Nanobody variants against a Chlorobiaceae addiction module antitoxin

A binder at this site has to handle several kinds of chemistry at once: a strand with backbone groups available for hydrogen bonding, nonpolar side chains on a neighboring helix, and a scattering of positive charges. The target is a protein annotated as an addiction module antitoxin from Chlorobiaceae, possibly a single domain of it, and the binder is a nanobody. Nothing here is measured; all structures and binding effects are computational predictions.

Target sequence: MKVQWSRSARKRLEEIEAYISLDRPETARKLIRSLITKTALKLSQYPQIGRAGRLAGTRELVYRDAPFLVVYTVRNDTITVLTVFHTSQQFPQSSSSDL

Starting nanobody: QVQLVESGGGLVQPGGSLRLSCAASGFTLGPNTTYDMGWFRQAPGQGLEAVAAIEGDTGSTYYADSVKGRFTISRDNSKNTLYLQMNSLRAEDTAVYYCAAIIYEFDDELIVRVYWGQGTLVTVSS

Here is the predicted structure of the unmutated complex.
């Protein structure tokens, strides 16, 4: 199984790494590498593990331990990551009272 | 053709030690950016758990909290082999252990290929 990161997705990873690197360059690189490896491992084993995405024909893989949402498609033997979002938890909803 | 072949599993008593080997072919272990490798395990009825990993370019290592201080991942580039030294083994370490290689291809896009070995059984029992 091949996991292909589009140019847009790769750019998003670079942007996220650059942002985190302002403070912790070792942490930033390790986090991005972990995201890439975990995504590749999960999707190569379980291509349909993500929920149905907001865009037709896409799926969304949500990480519980990290603030990332991965948008991808599955076609035959290829998984294509279209983009990565940093979750909108800039103001965490941990209480869930205002949802 | 990337291939990974694990060996070194077996039966061992609690507190004992074991060294797993993963012989790689189809790519070269060395300090570069084209790969990462790791060890994963699956106990009966459980999901796959990441145990240890090593970055191909830096040699930096990662360990699951449950094995930190007891297990050591390493590579021997001359033998093209990844190792997992497991010390102070416990019953909960009983699992099938898998070697995995993640191969990166950098172009306009990032292509990531995942390869798995066949697994080797480790049983920790008195």
């Amino acid at each position: 199984m091949k996991v292909q990161w589009s140019r847009s997705a790769r750019k998003r990873l670079e942007e996220i790494e650059a942002y985190i690197s302002l403070d912790r360059p070792e942490t930033a690189r390790k986090l991005i590498r972990s995201l890439i490896t975990k995504t590749a491992l999960k999707l190569s084993q379980y291509p349909q593990i993500g929920r149905a995405g907001r865009l037709a024909g896409t799926r969304e893989l949500v990480y519980r331990d990290a603030p990332f949402l991965v948008v991808y498609t599955v076609r035959n033997d290829t998984i294509t990551v279209l983009t990565v979002f940093h979750t909108s938890q800039q103001f965490p909803q941990s209480s869930s009272s205002d949802l | 053709q990337v291939q990974l072949v694990e060996s070194g599993g077996g039966l061992v008593q609690p507190g004992g030690s074991l060294r797993l080997s993963c012989a790689a072919s189809g790519f070269t272990l060395g300090p570069n950016t084209t790969y990462d490798m790791g060890w994963f395990r699956q106990a009966p009825g459980q999901g796959l758990e990441a145990v240890a990993a090593i970055e191909g370019d830096t040699g930096s290592t990662y360990y699951a909290d449950s094995v930190k201080g007891r297990f050591t991942i390493s590579r021997d580039n001359s033998k093209n082999t990844l190792y997992l030294q497991m010390n102070s083994l416990r019953a909960e370490d009983t699992a099938v252990y898998y070697c995995a290689a993640i191969i990166y291809e950098f172009d306009d896009e990032l292509i990531v290929r995942v390869y798995w070995g066949q697994g080797t059984l480790v049983t920790v029992s008195s």

Numbering runs sequentially along each chain and follows no antibody scheme. In the starting model, the binder's CDR3 loop lies along the target strand, with binder L110 and V112 making backbone hydrogen bonds to target W5 and V3. Binder I102, Y104 and V114, with framework residues F40 and W116, cover the target helix from I36 to Q45. Binder D36, E55 and D57 form salt bridges with target R33. Each variant is built on and compared with the best design so far, called the template.

The first variant swaps Y to Q at position 35 on the binder; predicted affinity about matches the template. This CDR1 tyrosine only grazes target R33, and glutamine finds no lasting partner, so little seems to be at stake. The template keeps Y35.

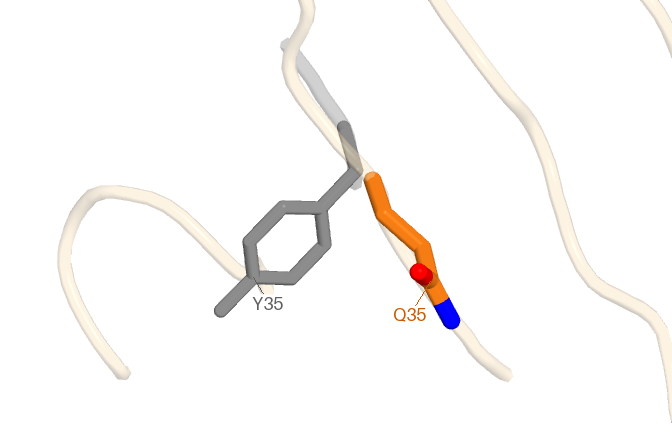
Y to Q at binder position 35, with the old side chain gray and the new one orange; target residues are blue in close-ups, but none is near enough to appear here. Dashes in these pictures mark polar contacts in a single prediction; the discussion ignores those that don't recur across predictions.

The way I see it, T to W at position 58 is a non-event for predicted binding. The CDR2 threonine just brushes target R29, and tryptophan, for all its surface, makes no steady contact. Binder E55 also stops packing against target R33. The swap is dropped.

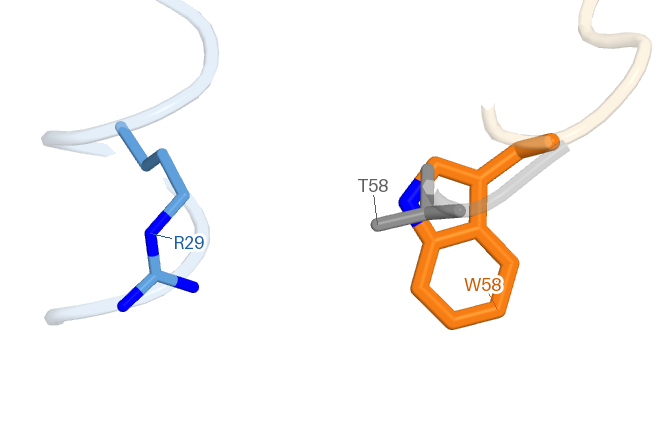
T to W at binder position 58, beside target R29.

With D to S at position 57 and L to M at position 110, the variant's predicted binding parallels the template's. In CDR3, methionine reproduces leucine's backbone bond to target W5 and its packing against target W5 and I36. In CDR2, both position 57 and E55 lose their salt bridges to target R33, while binder Y104 gains contact with that arginine. Those bridges may be worth little, or the effects may cancel. Neither swap is kept.

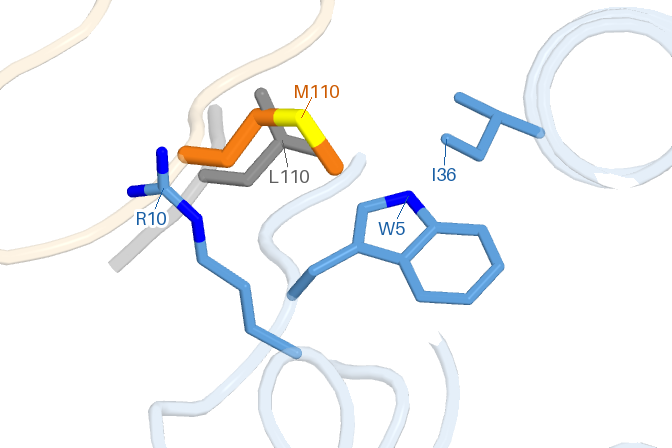
L to M at binder position 110, with target W5, R10 and I36.

The next variant swaps D to E at position 108 and L to I at position 110; predicted affinity rises far above the template's. Glutamate preserves the packing and salt bridge with target R7. Isoleucine keeps leucine's contacts and also reaches target R10. Elsewhere, binder V114 gains a backbone bond to target M1 and binder L48 meets target Q45, while binder E55 lets go of target R33. Isoleucine branches close to the backbone and favors an extended chain, which may suit strand pairing, but the credit cannot be divided between the swaps. Both enter the template.

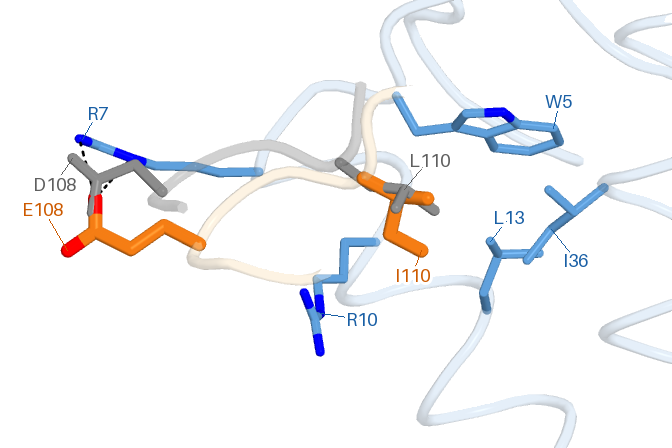
L to I at binder position 110 and D to E at position 108, with target W5, R7, R10, L13 and I36.

I read D to G at position 107 as a gain for predicted binding. This CDR3 residue bonds to target R10 through its backbone, so the bond survives removal of the side chain. Binder E109 also gains packing against target R7. Glycine allows backbone angles that other residues resist, and may let the loop settle more comfortably. G107 is carried forward.

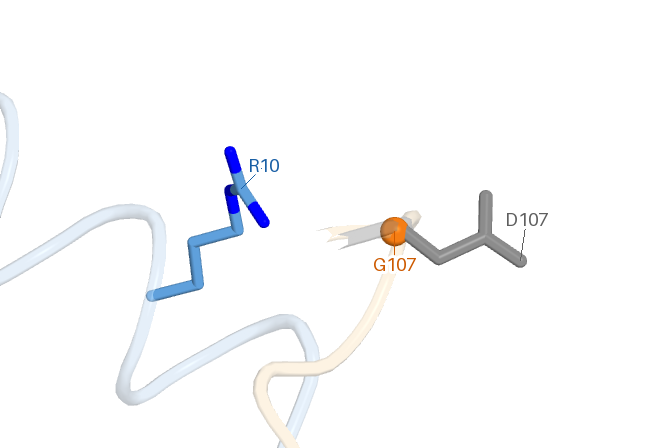
D to G at binder position 107, beside target R10.

The variant with I to N at position 110 is predicted to underperform the template by a wide margin. Isoleucine pairs with the backbone of target W5 and rests against target W5 and R10; with asparagine, the complex cannot be modelled reliably. Leucine, methionine and isoleucine all fit here, which suggests that the position needs a nonpolar side chain. I110 stays.

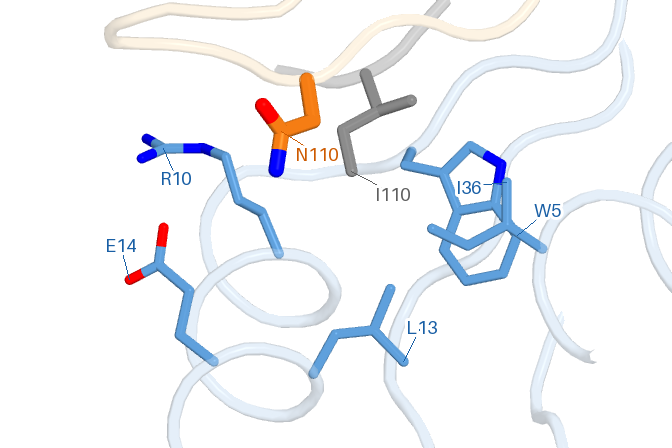
I to N at binder position 110, with target W5, R10, L13, E14 and I36.

Another variant swaps Y to D at position 104; computed affinity falls far below the template's. In the template, this CDR3 tyrosine lies against target R33 and I36 and hydrogen-bonds to target T37. Aspartate might seem a natural partner for the arginine, yet no dependable bound arrangement emerges. Loss of the ring's broad packing surface is a plausible cause, and Y104 stays.

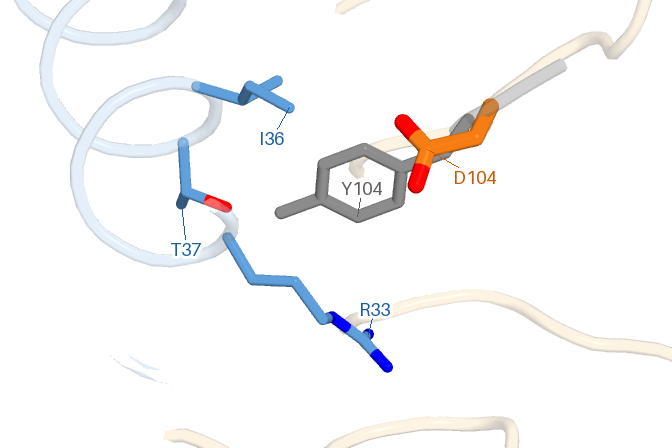
Y to D at binder position 104, with target R33, I36 and T37.

As I see it, F to W at position 106 together with V to W at position 112 is a large loss for predicted binding. Binder F106 only skims target R10, whereas V112 pairs with the backbone of target V3 and sits against target A40. The variant has no trustworthy placement on the target. Tryptophan may be too bulky for the valine's space, but either swap could be responsible, and both are dropped.

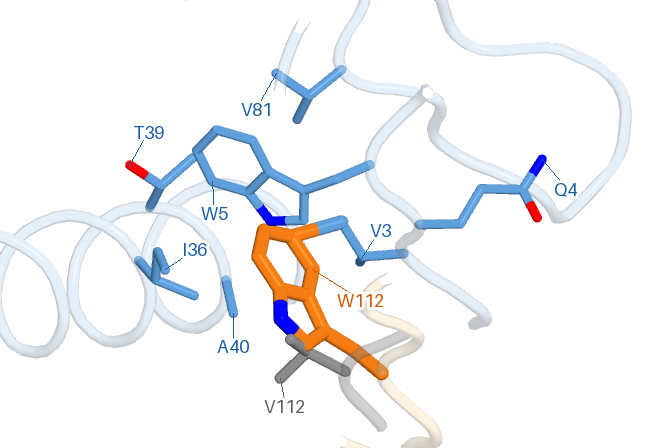
V to W at binder position 112, with target V3, Q4, W5, I36, T39, A40 and V81.

With F to H at position 106, modelled binding underperforms the template's. The faint contact with target R10 disappears, binder Y104 leaves target R33, and binder E109 leaves target R7. Binder E55 regains its packing and salt bridge with target R33, evidently without making up the difference. The phenylalanine may help position its CDR3 neighbors, and it is retained.

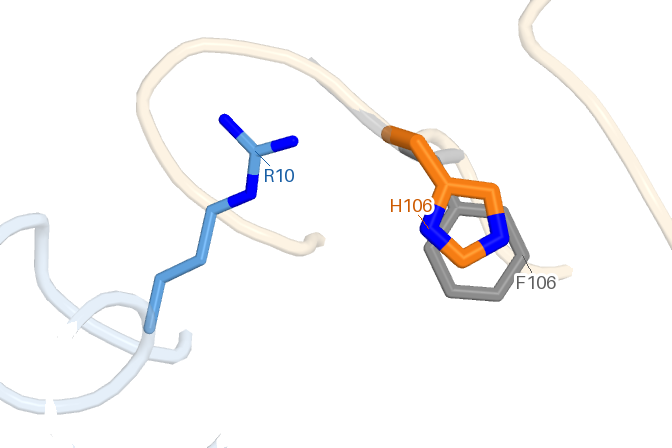
F to H at binder position 106, beside target R10.

The following variant swaps E to V at position 109; predicted affinity increases over the template. Glutamate hydrogen-bonds to target Q4 and lies against target Q4, S6 and R7. Valine gives up that bond and packs along target Q4, W5 and S6. Binder T33 also gains a backbone hydrogen bond to target R33, and binder V114 reaches target L41. A compact, strand-favoring residue seems more useful here than the polar bond. V109 joins the template.

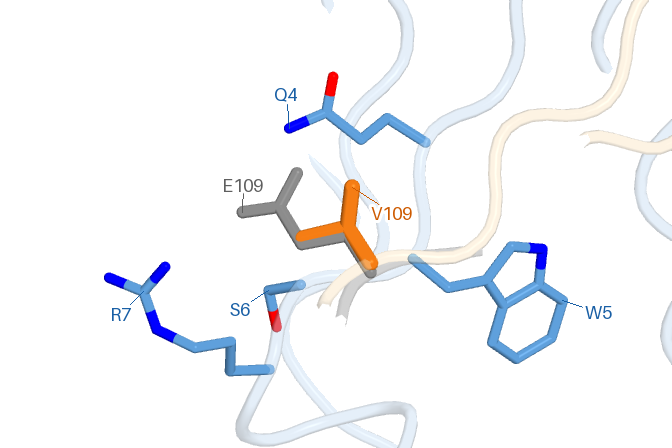
E to V at binder position 109, with target Q4, W5, S6 and R7.

To my eye, V to H at position 109 is a large loss for predicted binding. Histidine keeps contact with target S6 and bonds to the backbone of target R7, but abandons target Q4 and W5. At target R33, binder D57 gains a salt bridge and binder T33 loses its bond. Again, a hydrogen bond appears to be a poor substitute for packing along the strand. V109 stays.

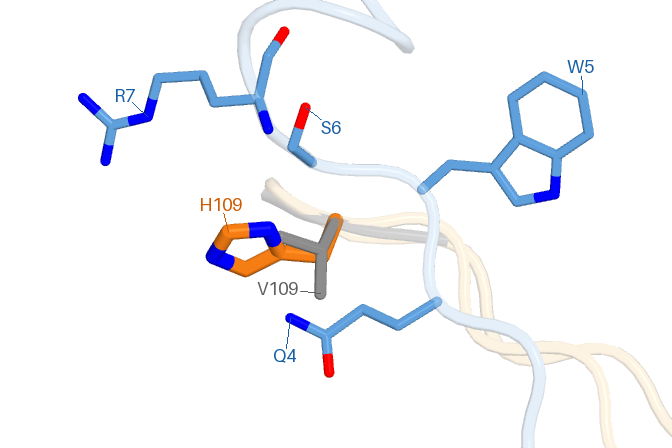
V to H at binder position 109, with target Q4, W5, S6 and R7.

The variant with Y to N at position 104 falls far short of the template in predicted binding. Asparagine scarcely reaches target I36 and loses tyrosine's contacts with target R33 and T37. Among other shifts, binder E108 and V114 lose packing against target R7 and L41, respectively. Since a neutral residue also fares badly, charge alone probably does not explain the aspartate result. The template is unchanged.

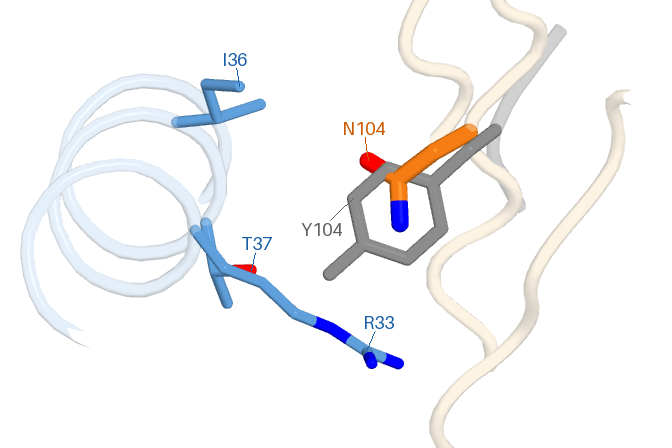
Y to N at binder position 104, with target R33, I36 and T37.

A further variant swaps F to S at position 106; predicted affinity drops steeply relative to the template. Phenylalanine makes only glancing contact with target R10 and R33, serine makes no steady contact, and binder T33 loses its bond to target R33. These small changes hardly explain so large an effect. As with histidine, I suspect the loop loses internal support. F106 stays.

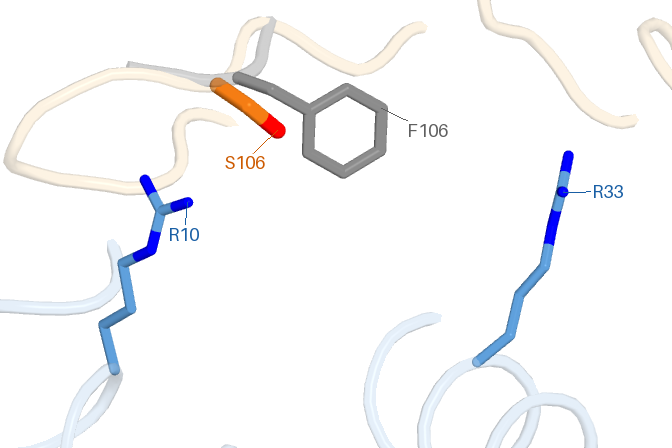
F to S at binder position 106, with target R10 and R33.

The way I see it, R to F at position 113 is a major loss for modelled binding. This CDR3 arginine lies against target K2 despite their like charges, and phenylalanine keeps the contact while removing the repulsion. Elsewhere, binder T33 and V114 lose contacts with target R33 and L41, while binder L48 and V114 gain ones with target Q45 and M1. The contacts do not explain this result. R113 is retained.

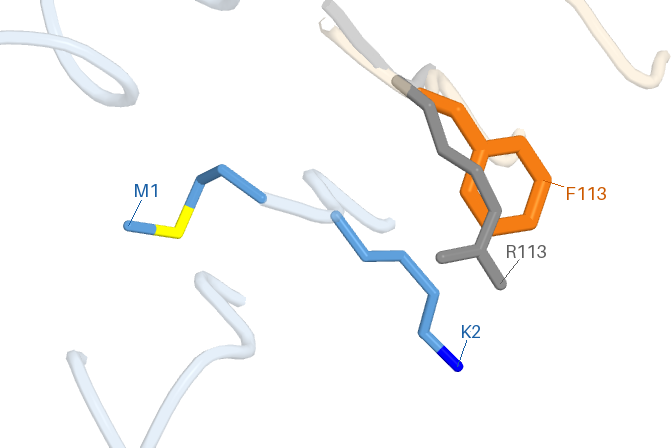
R to F at binder position 113, with target M1 and K2.

With Y to W at position 104, predicted binding underperforms the template's. Tryptophan covers target R33, I36 and T37 but lacks tyrosine's hydrogen bond to T37. Binder E55 and D57 regain salt bridges to target R33, while binder T33, E108 and V114 each lose a contact. The loss is smaller than with aspartate or asparagine, suggesting that an aromatic ring supplies part of what this position needs. Tyrosine stays.

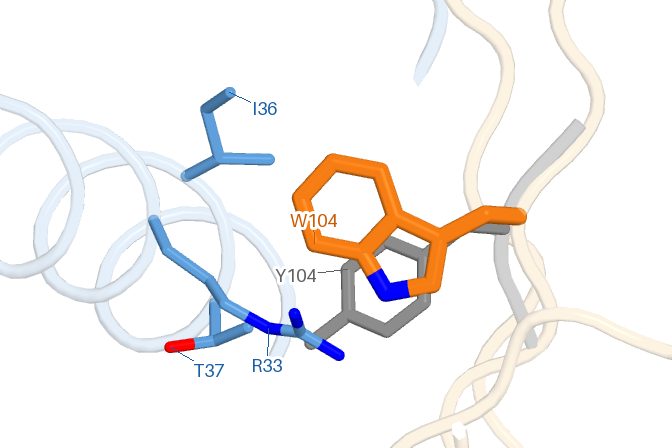
Y to W at binder position 104, with target R33, I36 and T37.

The next variant swaps I to P at position 111 and V to I at position 114; expected affinity is far lower than the template's. In the template, I111 rests on target K2, and V114 fits against target A40, L41 and S44. The variant yields no reliable model of the complex. Proline could distort the paired CDR3 strand, or isoleucine could crowd the target helix, but neither is tested alone. Both are dropped.

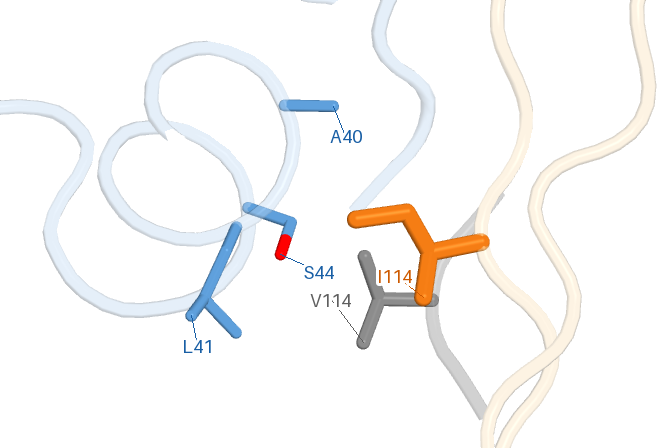
V to I at binder position 114, with target A40, L41 and S44.

I take Y to F at position 62 to be a non-event for predicted binding. Neither ring at this CDR2 position holds a steady contact with the target, so removing the hydroxyl presumably costs the interface nothing. The template keeps Y62.

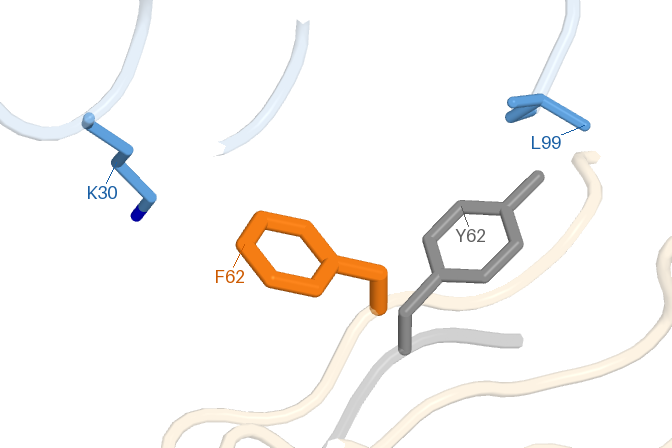
Y to F at binder position 62, with target K30 and L99.

The variant with Y to E at position 104 is predicted to underperform the template severely. Glutamate keeps a hydrogen bond to target T37 and forms a salt bridge with target R33, but loses the ring's packing against target R33 and I36. Although other contacts shift too, this supports the inference that polar partners cannot replace aromatic packing here. Y104 is kept.

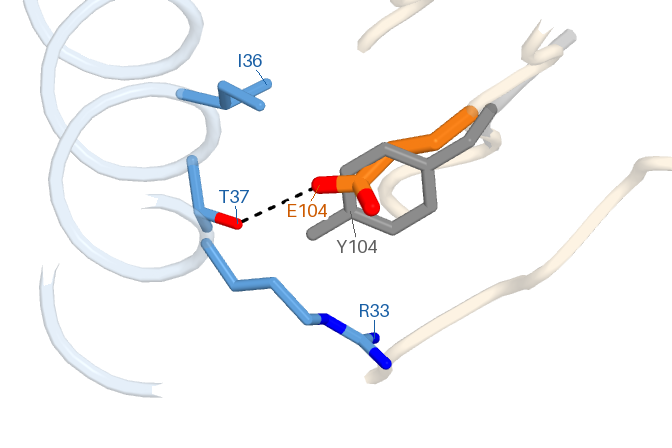
Y to E at binder position 104, with target R33, I36 and T37.

The best design overall carries four adjacent CDR3 swaps: D to G at position 107, D to E at position 108, E to V at position 109 and L to I at position 110. Its interface is modelled with confidence, and its predicted binding is far better than that of the starting nanobody.

Final nanobody: QVQLVESGGGLVQPGGSLRLSCAASGFTLGPNTTYDMGWFRQAPGQGLEAVAAIEGDTGSTYYADSVKGRFTISRDNSKNTLYLQMNSLRAEDTAVYYCAAIIYEFGEVIIVRVYWGQGTLVTVSS

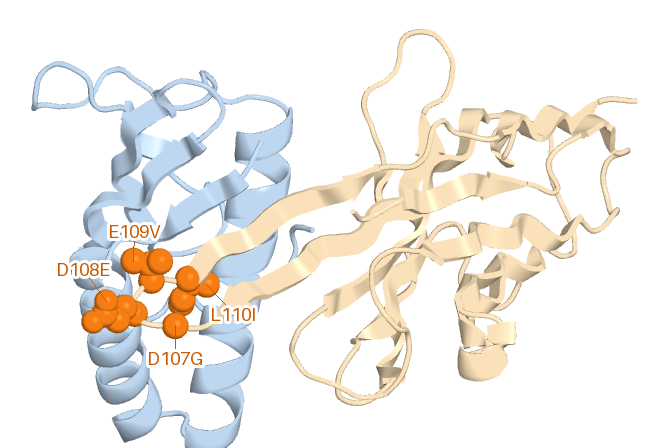
The whole final complex, with the target pale blue, the binder pale orange and the side chains that differ from the start as orange spheres.

The predictions favor a binder whose CDR3 pairs with the target strand, with backbone bonds from binder positions 110 and 112 to target W5 and V3. Along that stretch they prefer compact, branched, nonpolar residues: valine at 109 and isoleucine at 110, with valine retained at 112. Just before it, they favor glycine at 107 and keep an acid at 108 facing target R7, though glutamate's benefit is seen only together with I110. Over the target helix, they favor tyrosine at binder position 104, which supplies both ring packing and a hydrogen bond, while binder F40, I102, V114 and W116 gather around target L41. Binder F106 and R113 are worth keeping even though their contacts look unpromising.

The predictions disfavor small or acidic replacements for the ring at binder position 104, polar residues at 106, 109 and 110, and phenylalanine at 113. On the weaker evidence of paired swaps, they also argue against proline or added bulk in the binder's strand. Extra salt bridges to target R33 and swaps at the fringe of the interface bring no evident reward; what the models favor most consistently is close packing by CDR3 against the target's strand and helix.